The starting design was a 64-residue minibinder whose two helices lay across the β-strands and adjoining loops of a bacterial cupin. Nothing was measured at the bench: all structures and outcomes described here were computed predictions.

Target sequence: MAKSKVMIDNSRTRVTEWIFEPGEETGQHIHEYDYVVVPMEDGVLKIIDEDGSTTFSELKKGISYFKKKGVNHNVINNNKFPYSFIEIELK

Starting binder sequence: SEIPSAFKSSAELEWYLSIVREMIEEMREEGEDDEEIKENVELLEEAYRIFEAWLAERRAEENS

In silico complex, binder last:
Amino acid sequence: MAKSKVMIDNSRTRVTEWIFEPGEETGQHIHEYDYVVVPMEDGVLKIIDEDGSTTFSELKKGISYFKKKGVNHNVINNNKFPYSFIEIELK
Amino acid sequence: SEIPSAFKSSAELEWYLSIVREMIEEMREEGEDDEEIKENVELLEEAYRIFEAWLAERRAEENS
């Protein structure tokens, strides 16, 4: 399983570093907050939606993106190297 | 709170801050009359201030 390190968790935001060895995954989960992802490396994530469908997301170092709460997915490191990103949840 | 292990130097933290600021600016432009987006921008600005405090701590460590 991917490792998570919570760096901030207060009433307004939660900031988490996610670290994946090749093939590691978050497990299926539902996002309770809107959030921003800041990729720390170029790479590809394999995303398994709640209905089991698969998409591949290509991330670029420093190209952040925003997602609405309610996303229900499993996130998998689809690279042959360790991968990390920072997640900023907006409560 | 501890400075994230992903930030090896003040230069990397400065880079990270610049990316977060760019996101804030993009969201503000895209959400000009959207109260939900404005609220998220405020929350992200709060996180940004914490990152600034981390940068100051890292610089002090590098200069000691």

In the binder's first helix, W15, Y16, I19, M23 and M27 covered a surface formed by target V36, V38, M40, I86 and much of the stretch from K61 to F66. In the second, L43 and L44 gathered around target L90, while I50, F51 and W54 surrounded target I8. Binder E36 and E46 formed salt bridges with target K68 and R12, respectively, and binder N40 hydrogen-bonded to target D34. Each candidate was made from the best design so far, termed the parent, and compared with it. Replacements always refer to the binder.

## Candidate 1: E2D, E36D, N40V

With E2D, E36D and N40V, predicted binding came out far weaker than for the parent. No reliable pose was obtained. E2 had lacked a steady contact, but shortening E36 may have strained its salt bridge with target K68, and valine could not reproduce the side-chain hydrogen bond to target D34. The three effects could not be separated.

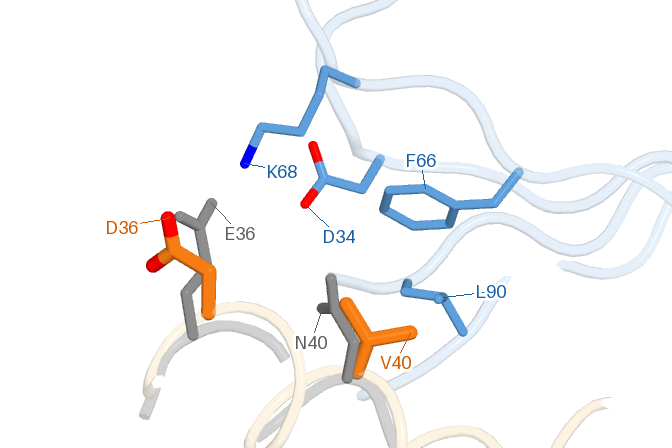
N40V and E36D laid onto the parent's pose near target D34, F66, K68 and L90, with old side chains gray, new ones orange and target residues blue. Throughout, dashed lines are the polar contacts of just the one model drawn; the text follows the consensus of the predictions, so the two can differ.

## Candidate 2: I50A

In the I50A variant, the modelled bond with the target was weaker than in the parent. Isoleucine in the second helix had rested against target I8, which alanine scarcely reached. The lost hydrophobic packing probably outweighed a new contact between binder M23 and target F66.

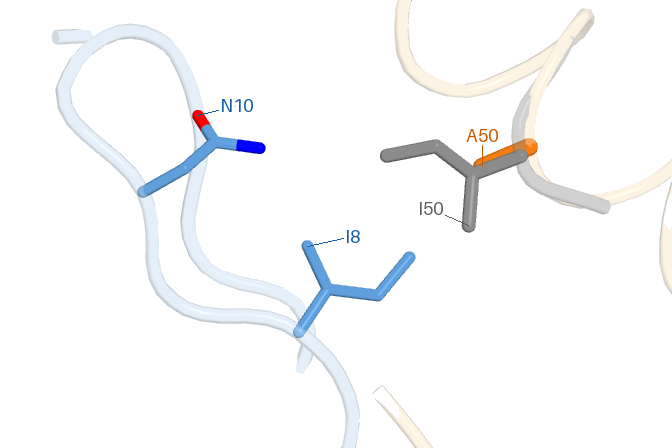
I50A beside target I8 and N10.

## Candidate 3: I19L

I19L gave a worse predicted binder. Both isomers lay against target G62 from the first helix, and binder L44 even gained target V36, so the contacts did not explain the decline.

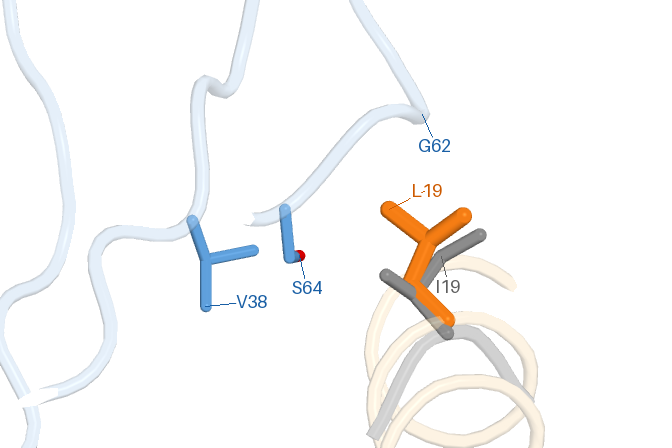
I19L with target V38, G62 and S64.

## Candidate 4: I19V, M23Q, E25N

With I19V, M23Q and E25N, all in the first helix, computed binding came out far stronger than for the parent. The smaller V19 still met target G62, and position 25 remained without a steady partner. Methionine had covered target V36, S64 and Y65, whereas Q23 lay against S64 and hydrogen-bonded to its backbone. Satisfying a polar backbone group may have helped, although no replacement was tested alone.

The pose also shifted: binder P4 and S5 reached target E17, while binder W15 left target M40 and binder Y16 left target I86. This candidate became the parent.

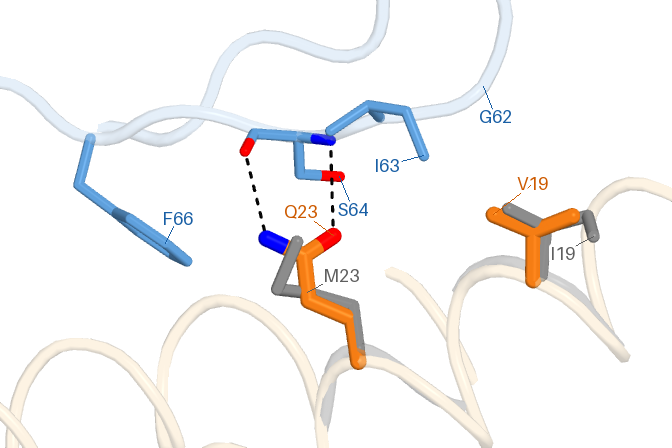
M23Q and I19V near target G62, I63, S64 and F66, with the old binder laid onto the new pose.

## Candidate 5: N40D

In the N40D variant, the predicted association was weaker than in the parent. In the shifted pose, N40 had rested on target F66. Aspartate kept that contact and added a salt bridge with target K68, but binder E42 lost its bridge to target R12, and binder E46 lost target T13 and L90. The new ion pair apparently did not repay these losses along the second helix.

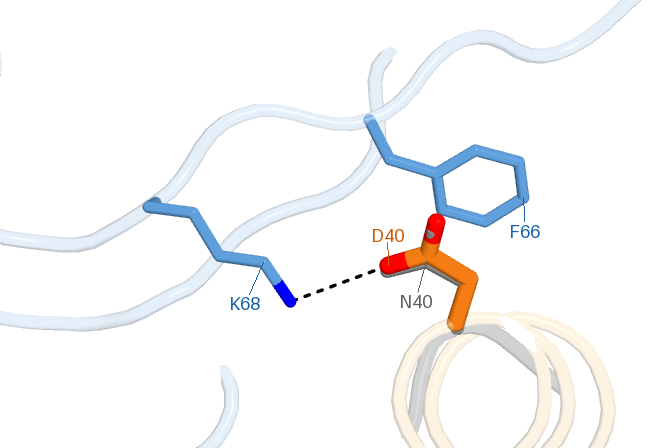
N40D with target F66 and K68.

## Candidate 6: I3A, E12K, L44K

I3A, E12K and L44K together made a far worse binder in the prediction, which could not place it with confidence. I3 had only grazed target M7. E12K, however, reversed a charge that had paired with target K61, and L44K put a charge where leucine had packed against target F66. Either could plausibly have disrupted the interface.

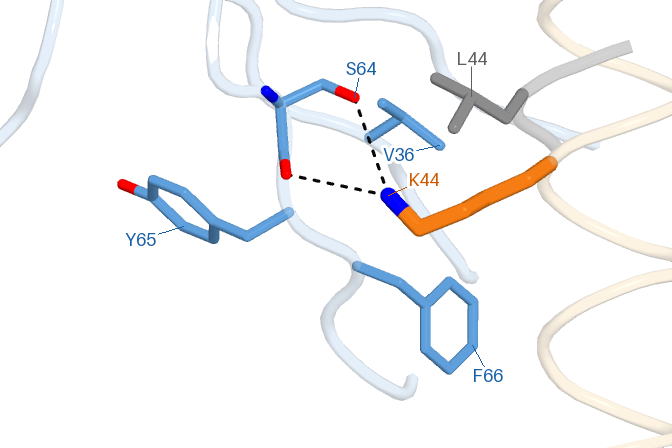
L44K near target V36, S64, Y65 and F66.

## Candidate 7: N40F

With N40F, modelled binding came out about equal to the parent's. Where asparagine had touched only target F66, the ring also covered V36, S64 and Y65. Binder M27 and L44 lost their hold on target F66, however, suggesting that the larger residue mostly redistributed the packing. The replacement was not kept.

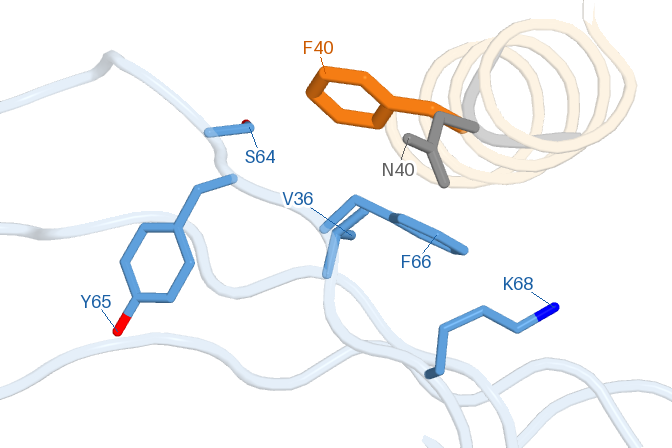
N40F among target V36, S64, Y65, F66 and K68.

## Candidate 8: F7M, Q23N, E42Q

In the variant carrying F7M, Q23N and E42Q, the computed interaction was far weaker than in the parent. Binder residue 7, in the N-terminal loop, moved from target M40 and I86 to target M7. The shorter N23 touched target V36 but lacked the hydrogen bond to the S64 backbone, and neutral Q42 gave up the salt bridge with target R12. The pose shifted too, and no single loss could be blamed.

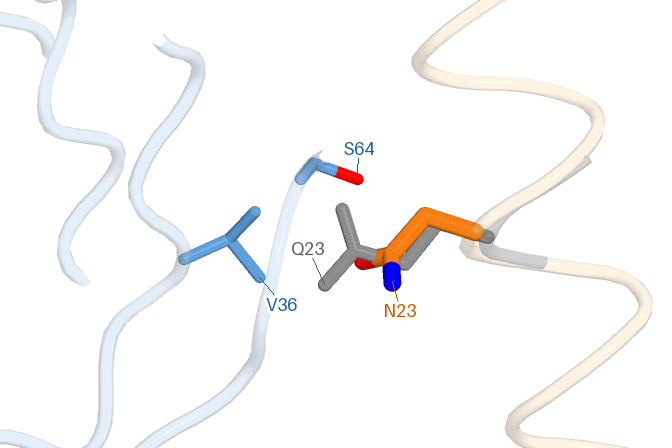
Q23N near target V36 and S64, with the old binder laid onto the new pose.

## Candidate 9: S5E

S5E brought essentially no change in predicted binding. The loop serine had hydrogen-bonded to target E17, whereas glutamate formed a salt bridge with target K5. One polar attachment seemed to substitute for another, and the parent was retained.

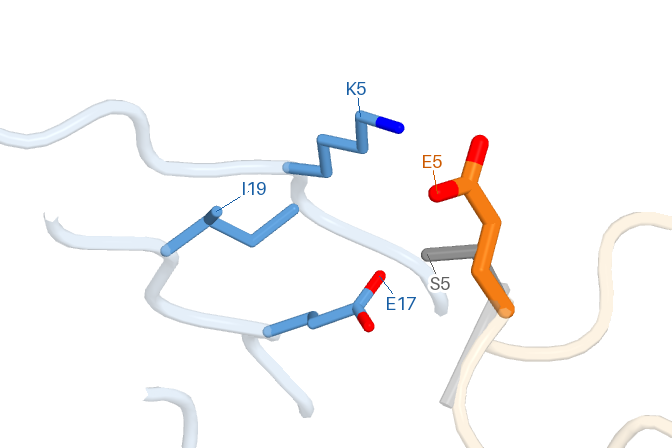
S5E with target K5, E17 and I19.

## Candidate 10: L44Y

With L44Y, predicted binding came out far weaker than for the parent. Tyrosine kept leucine's contact with target F66, added V36, S64 and Y65, and hydrogen-bonded to the S64 backbone. Meanwhile, binder V19 lost target G62, and binder P4 and S5 lost target E17. The bulky ring may have won its local contacts by unseating other parts of the binder.

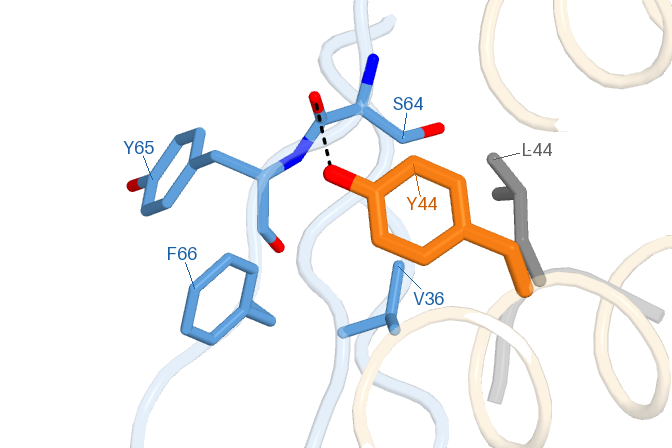
L44Y with target V36, S64, Y65 and F66.

## Candidate 11: S1F, E2I, Y16E

In the variant with S1F, E2I and Y16E, the expected bond with the target was far weaker than in the parent. No dependable pose emerged. S1 had hardly touched target M7, but E2 had formed a salt bridge with target K5, and Y16 had lain against target M40, K61 and G62. Losing the ion pair and exchanging an interface ring for a carboxylate were both likely liabilities.

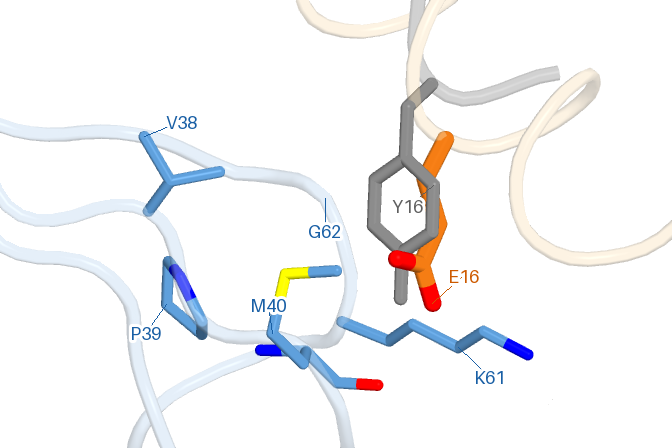
Y16E near target V38, P39, M40, K61 and G62.

## Candidate 12: A6L, E36Q, N40Y

A6L, E36Q and N40Y yielded a far worse modelled binder. L6 packed against target E17, M40 and I86 but lacked alanine's backbone hydrogen bond to E17. Q36 lost contact with target K68, while Y40 kept target F66, reached L90 and hydrogen-bonded to D34. The pose shifted, perhaps to accommodate the larger side chains, though the cause was not isolated.

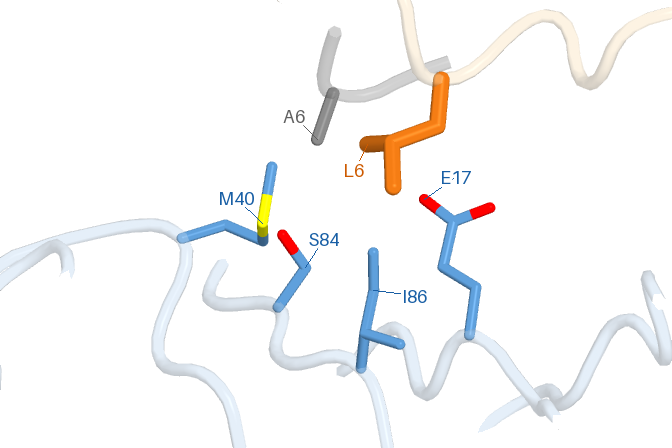
A6L with target E17, M40, S84 and I86.

## Candidate 13: Q23M, N25E, A47V

With Q23M, N25E and A47V, computed binding came out far weaker than for the parent. The pose shifted, and methionine regained its packing on target V36 and Y65 while the hydrogen bond to S64 disappeared. Position 25 still made no steady contact. V47 filled in against target T13, V15 and I88, where alanine had only brushed I88. The result was consistent with a preference for glutamine at position 23, without proving it.

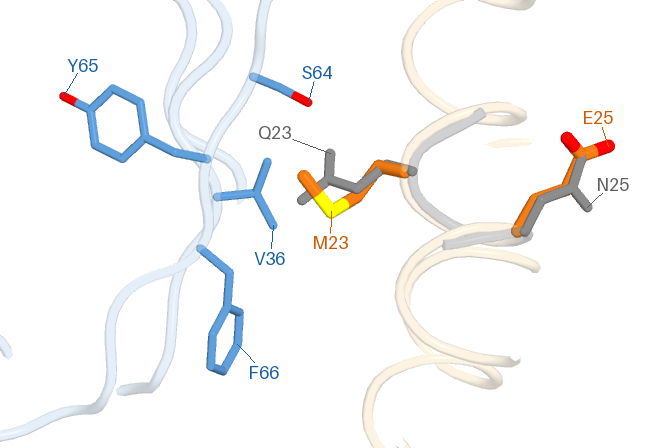
Q23M and N25E, shown with target V36, S64, Y65 and F66 and with the old binder laid onto the new pose.

## Candidate 14: Y16F

In the Y16F variant, the predicted bond with the target was stronger than in the parent. Without its hydroxyl, the ring moved from target M40, K61 and G62 to V38 and I86. Tyrosine had occupied this nonpolar patch in the starting design, but phenylalanine probably suited it better, having no polar group to remove from water.

The pose shifted, with binder W15 regaining target M40, binder V19 reaching target V38, and binder A6 packing against target E17 as P4 and S5 left it. This candidate became the parent.

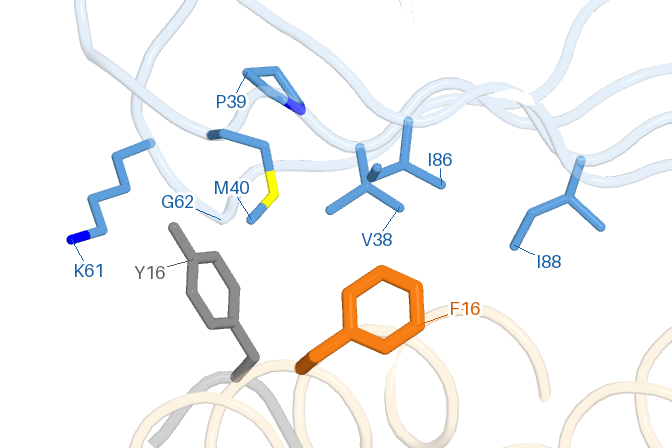
Y16F among target V38, M40, K61, G62, I86 and I88.

## Candidate 15: A47V

A47V made no appreciable difference to modelled binding. Alanine had just skimmed target T13, whereas valine contacted T13, V15 and I88. Binder F51 lost target I88 in turn, so valine may partly have taken over its neighbour's role. It was not carried forward.

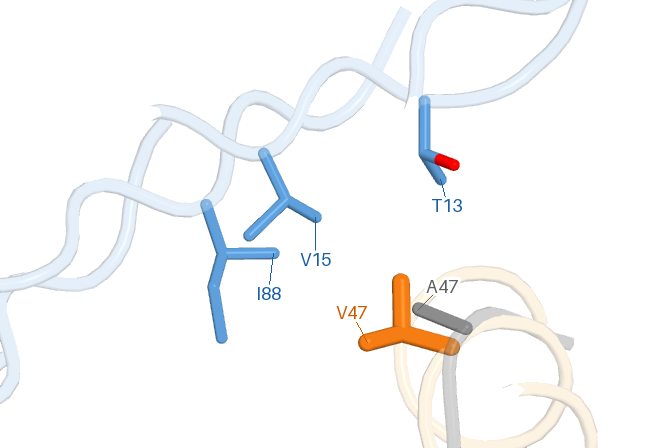
A47V with target T13, V15 and I88.

## Candidate 16: I3V, N40D, A47V

With I3V, N40D and A47V, predicted binding came out about level with the parent, which was retained. Binder position 3, previously unengaged, reached target I19, and V47 again met target T13, V15 and I88. D40 packed against target D34, F66 and L90, but replaced the hydrogen bond to D34 with a close approach of two negative charges. Added packing may have offset the repulsion.

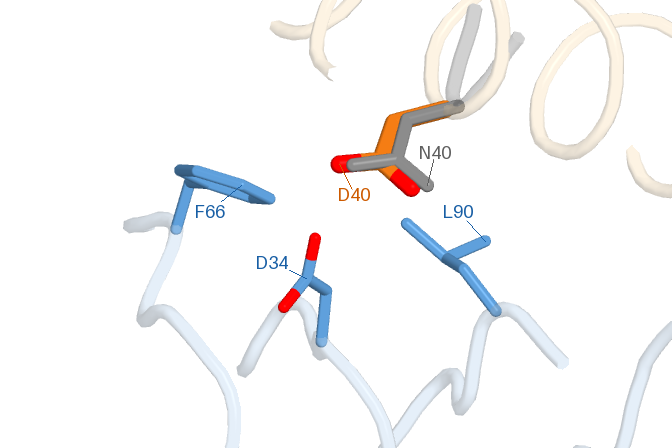
N40D with target D34, F66 and L90.

## Candidate 17: A6P

In the A6P variant, the computed association was weaker than in the parent. Proline kept the contact with target E17 and added M7, while binder F51 exchanged target I88 for M7. These contacts offered no clear explanation, although proline may have restricted the loop backbone unfavorably.

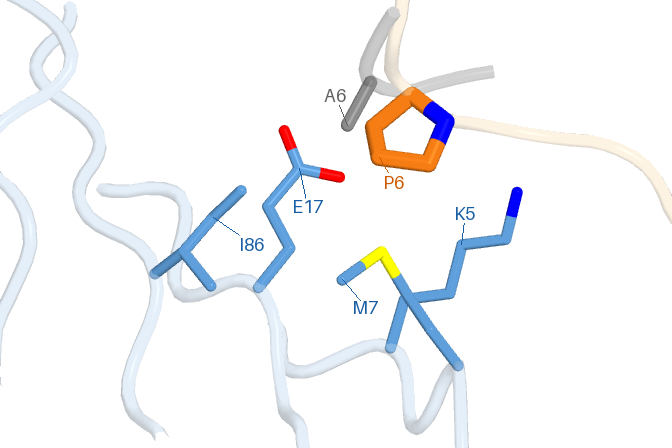
A6P with target K5, M7, E17 and I86.

## Candidate 18: S5A

S5A left predicted binding about unchanged and was not adopted. Serine had made only a glancing contact with target K5, and alanine had no steady partner. Binder A6 lost its packing on target E17, apparently at little cost.

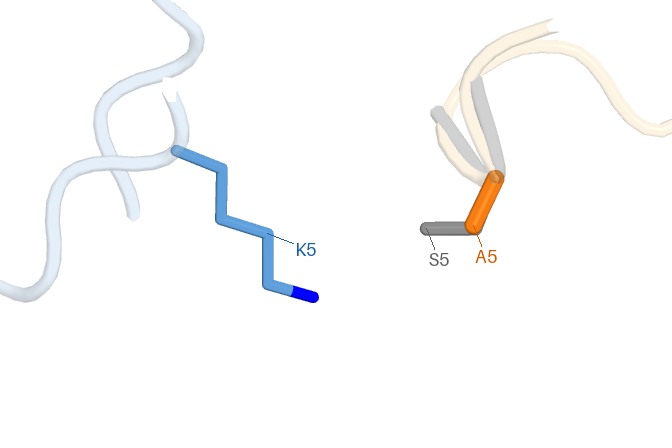
S5A near target K5.

## The resulting design and the target's preferences

The best design was candidate 14, which carried Y16F, I19V, M23Q and E25N. It was predicted to bind far better than the starting design, through a confidently modelled interface.

Final binder sequence: SEIPSAFKSSAELEWFLSVVREQINEMREEGEDDEEIKENVELLEEAYRIFEAWLAERRAEENS

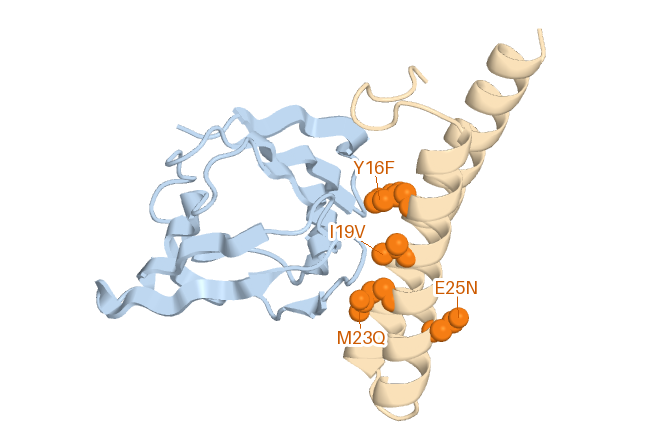
The whole final complex, with the target pale blue, the binder pale orange and side chains that differ from the start as orange spheres.

The predictions favored a broad hydrophobic face with polar partners at its edges. In the first helix, this meant W15 over target M40, K61 and G62, a nonpolar ring at position 16 against target V38 and I86, and M27 on target F66. Compact V19 over target G62 and Q23 hydrogen-bonded to target S64 belonged to the most favorable set of replacements, though their separate contributions remained unresolved. In the second helix, aliphatic L43 and L44 covered the region around target L90, and large hydrophobic residues at positions 50, 51 and 54 enclosed target I8. Glutamates at positions 36 and 46 paired with target K68 and R12, and a neutral amide at position 40 complemented target D34. Positions 5 and 47 tolerated the single replacements tried.

The predictions disfavored alanine at binder position 50, leucine at 19, proline at 6 and especially tyrosine at 44. Aspartate at 40 was unfavorable alone, though tolerated in a later combination. Charges at positions 16 and 44 also appeared best avoided, on the evidence of combined replacements only. Additional local contacts were often not rewarded when established contacts elsewhere were lost.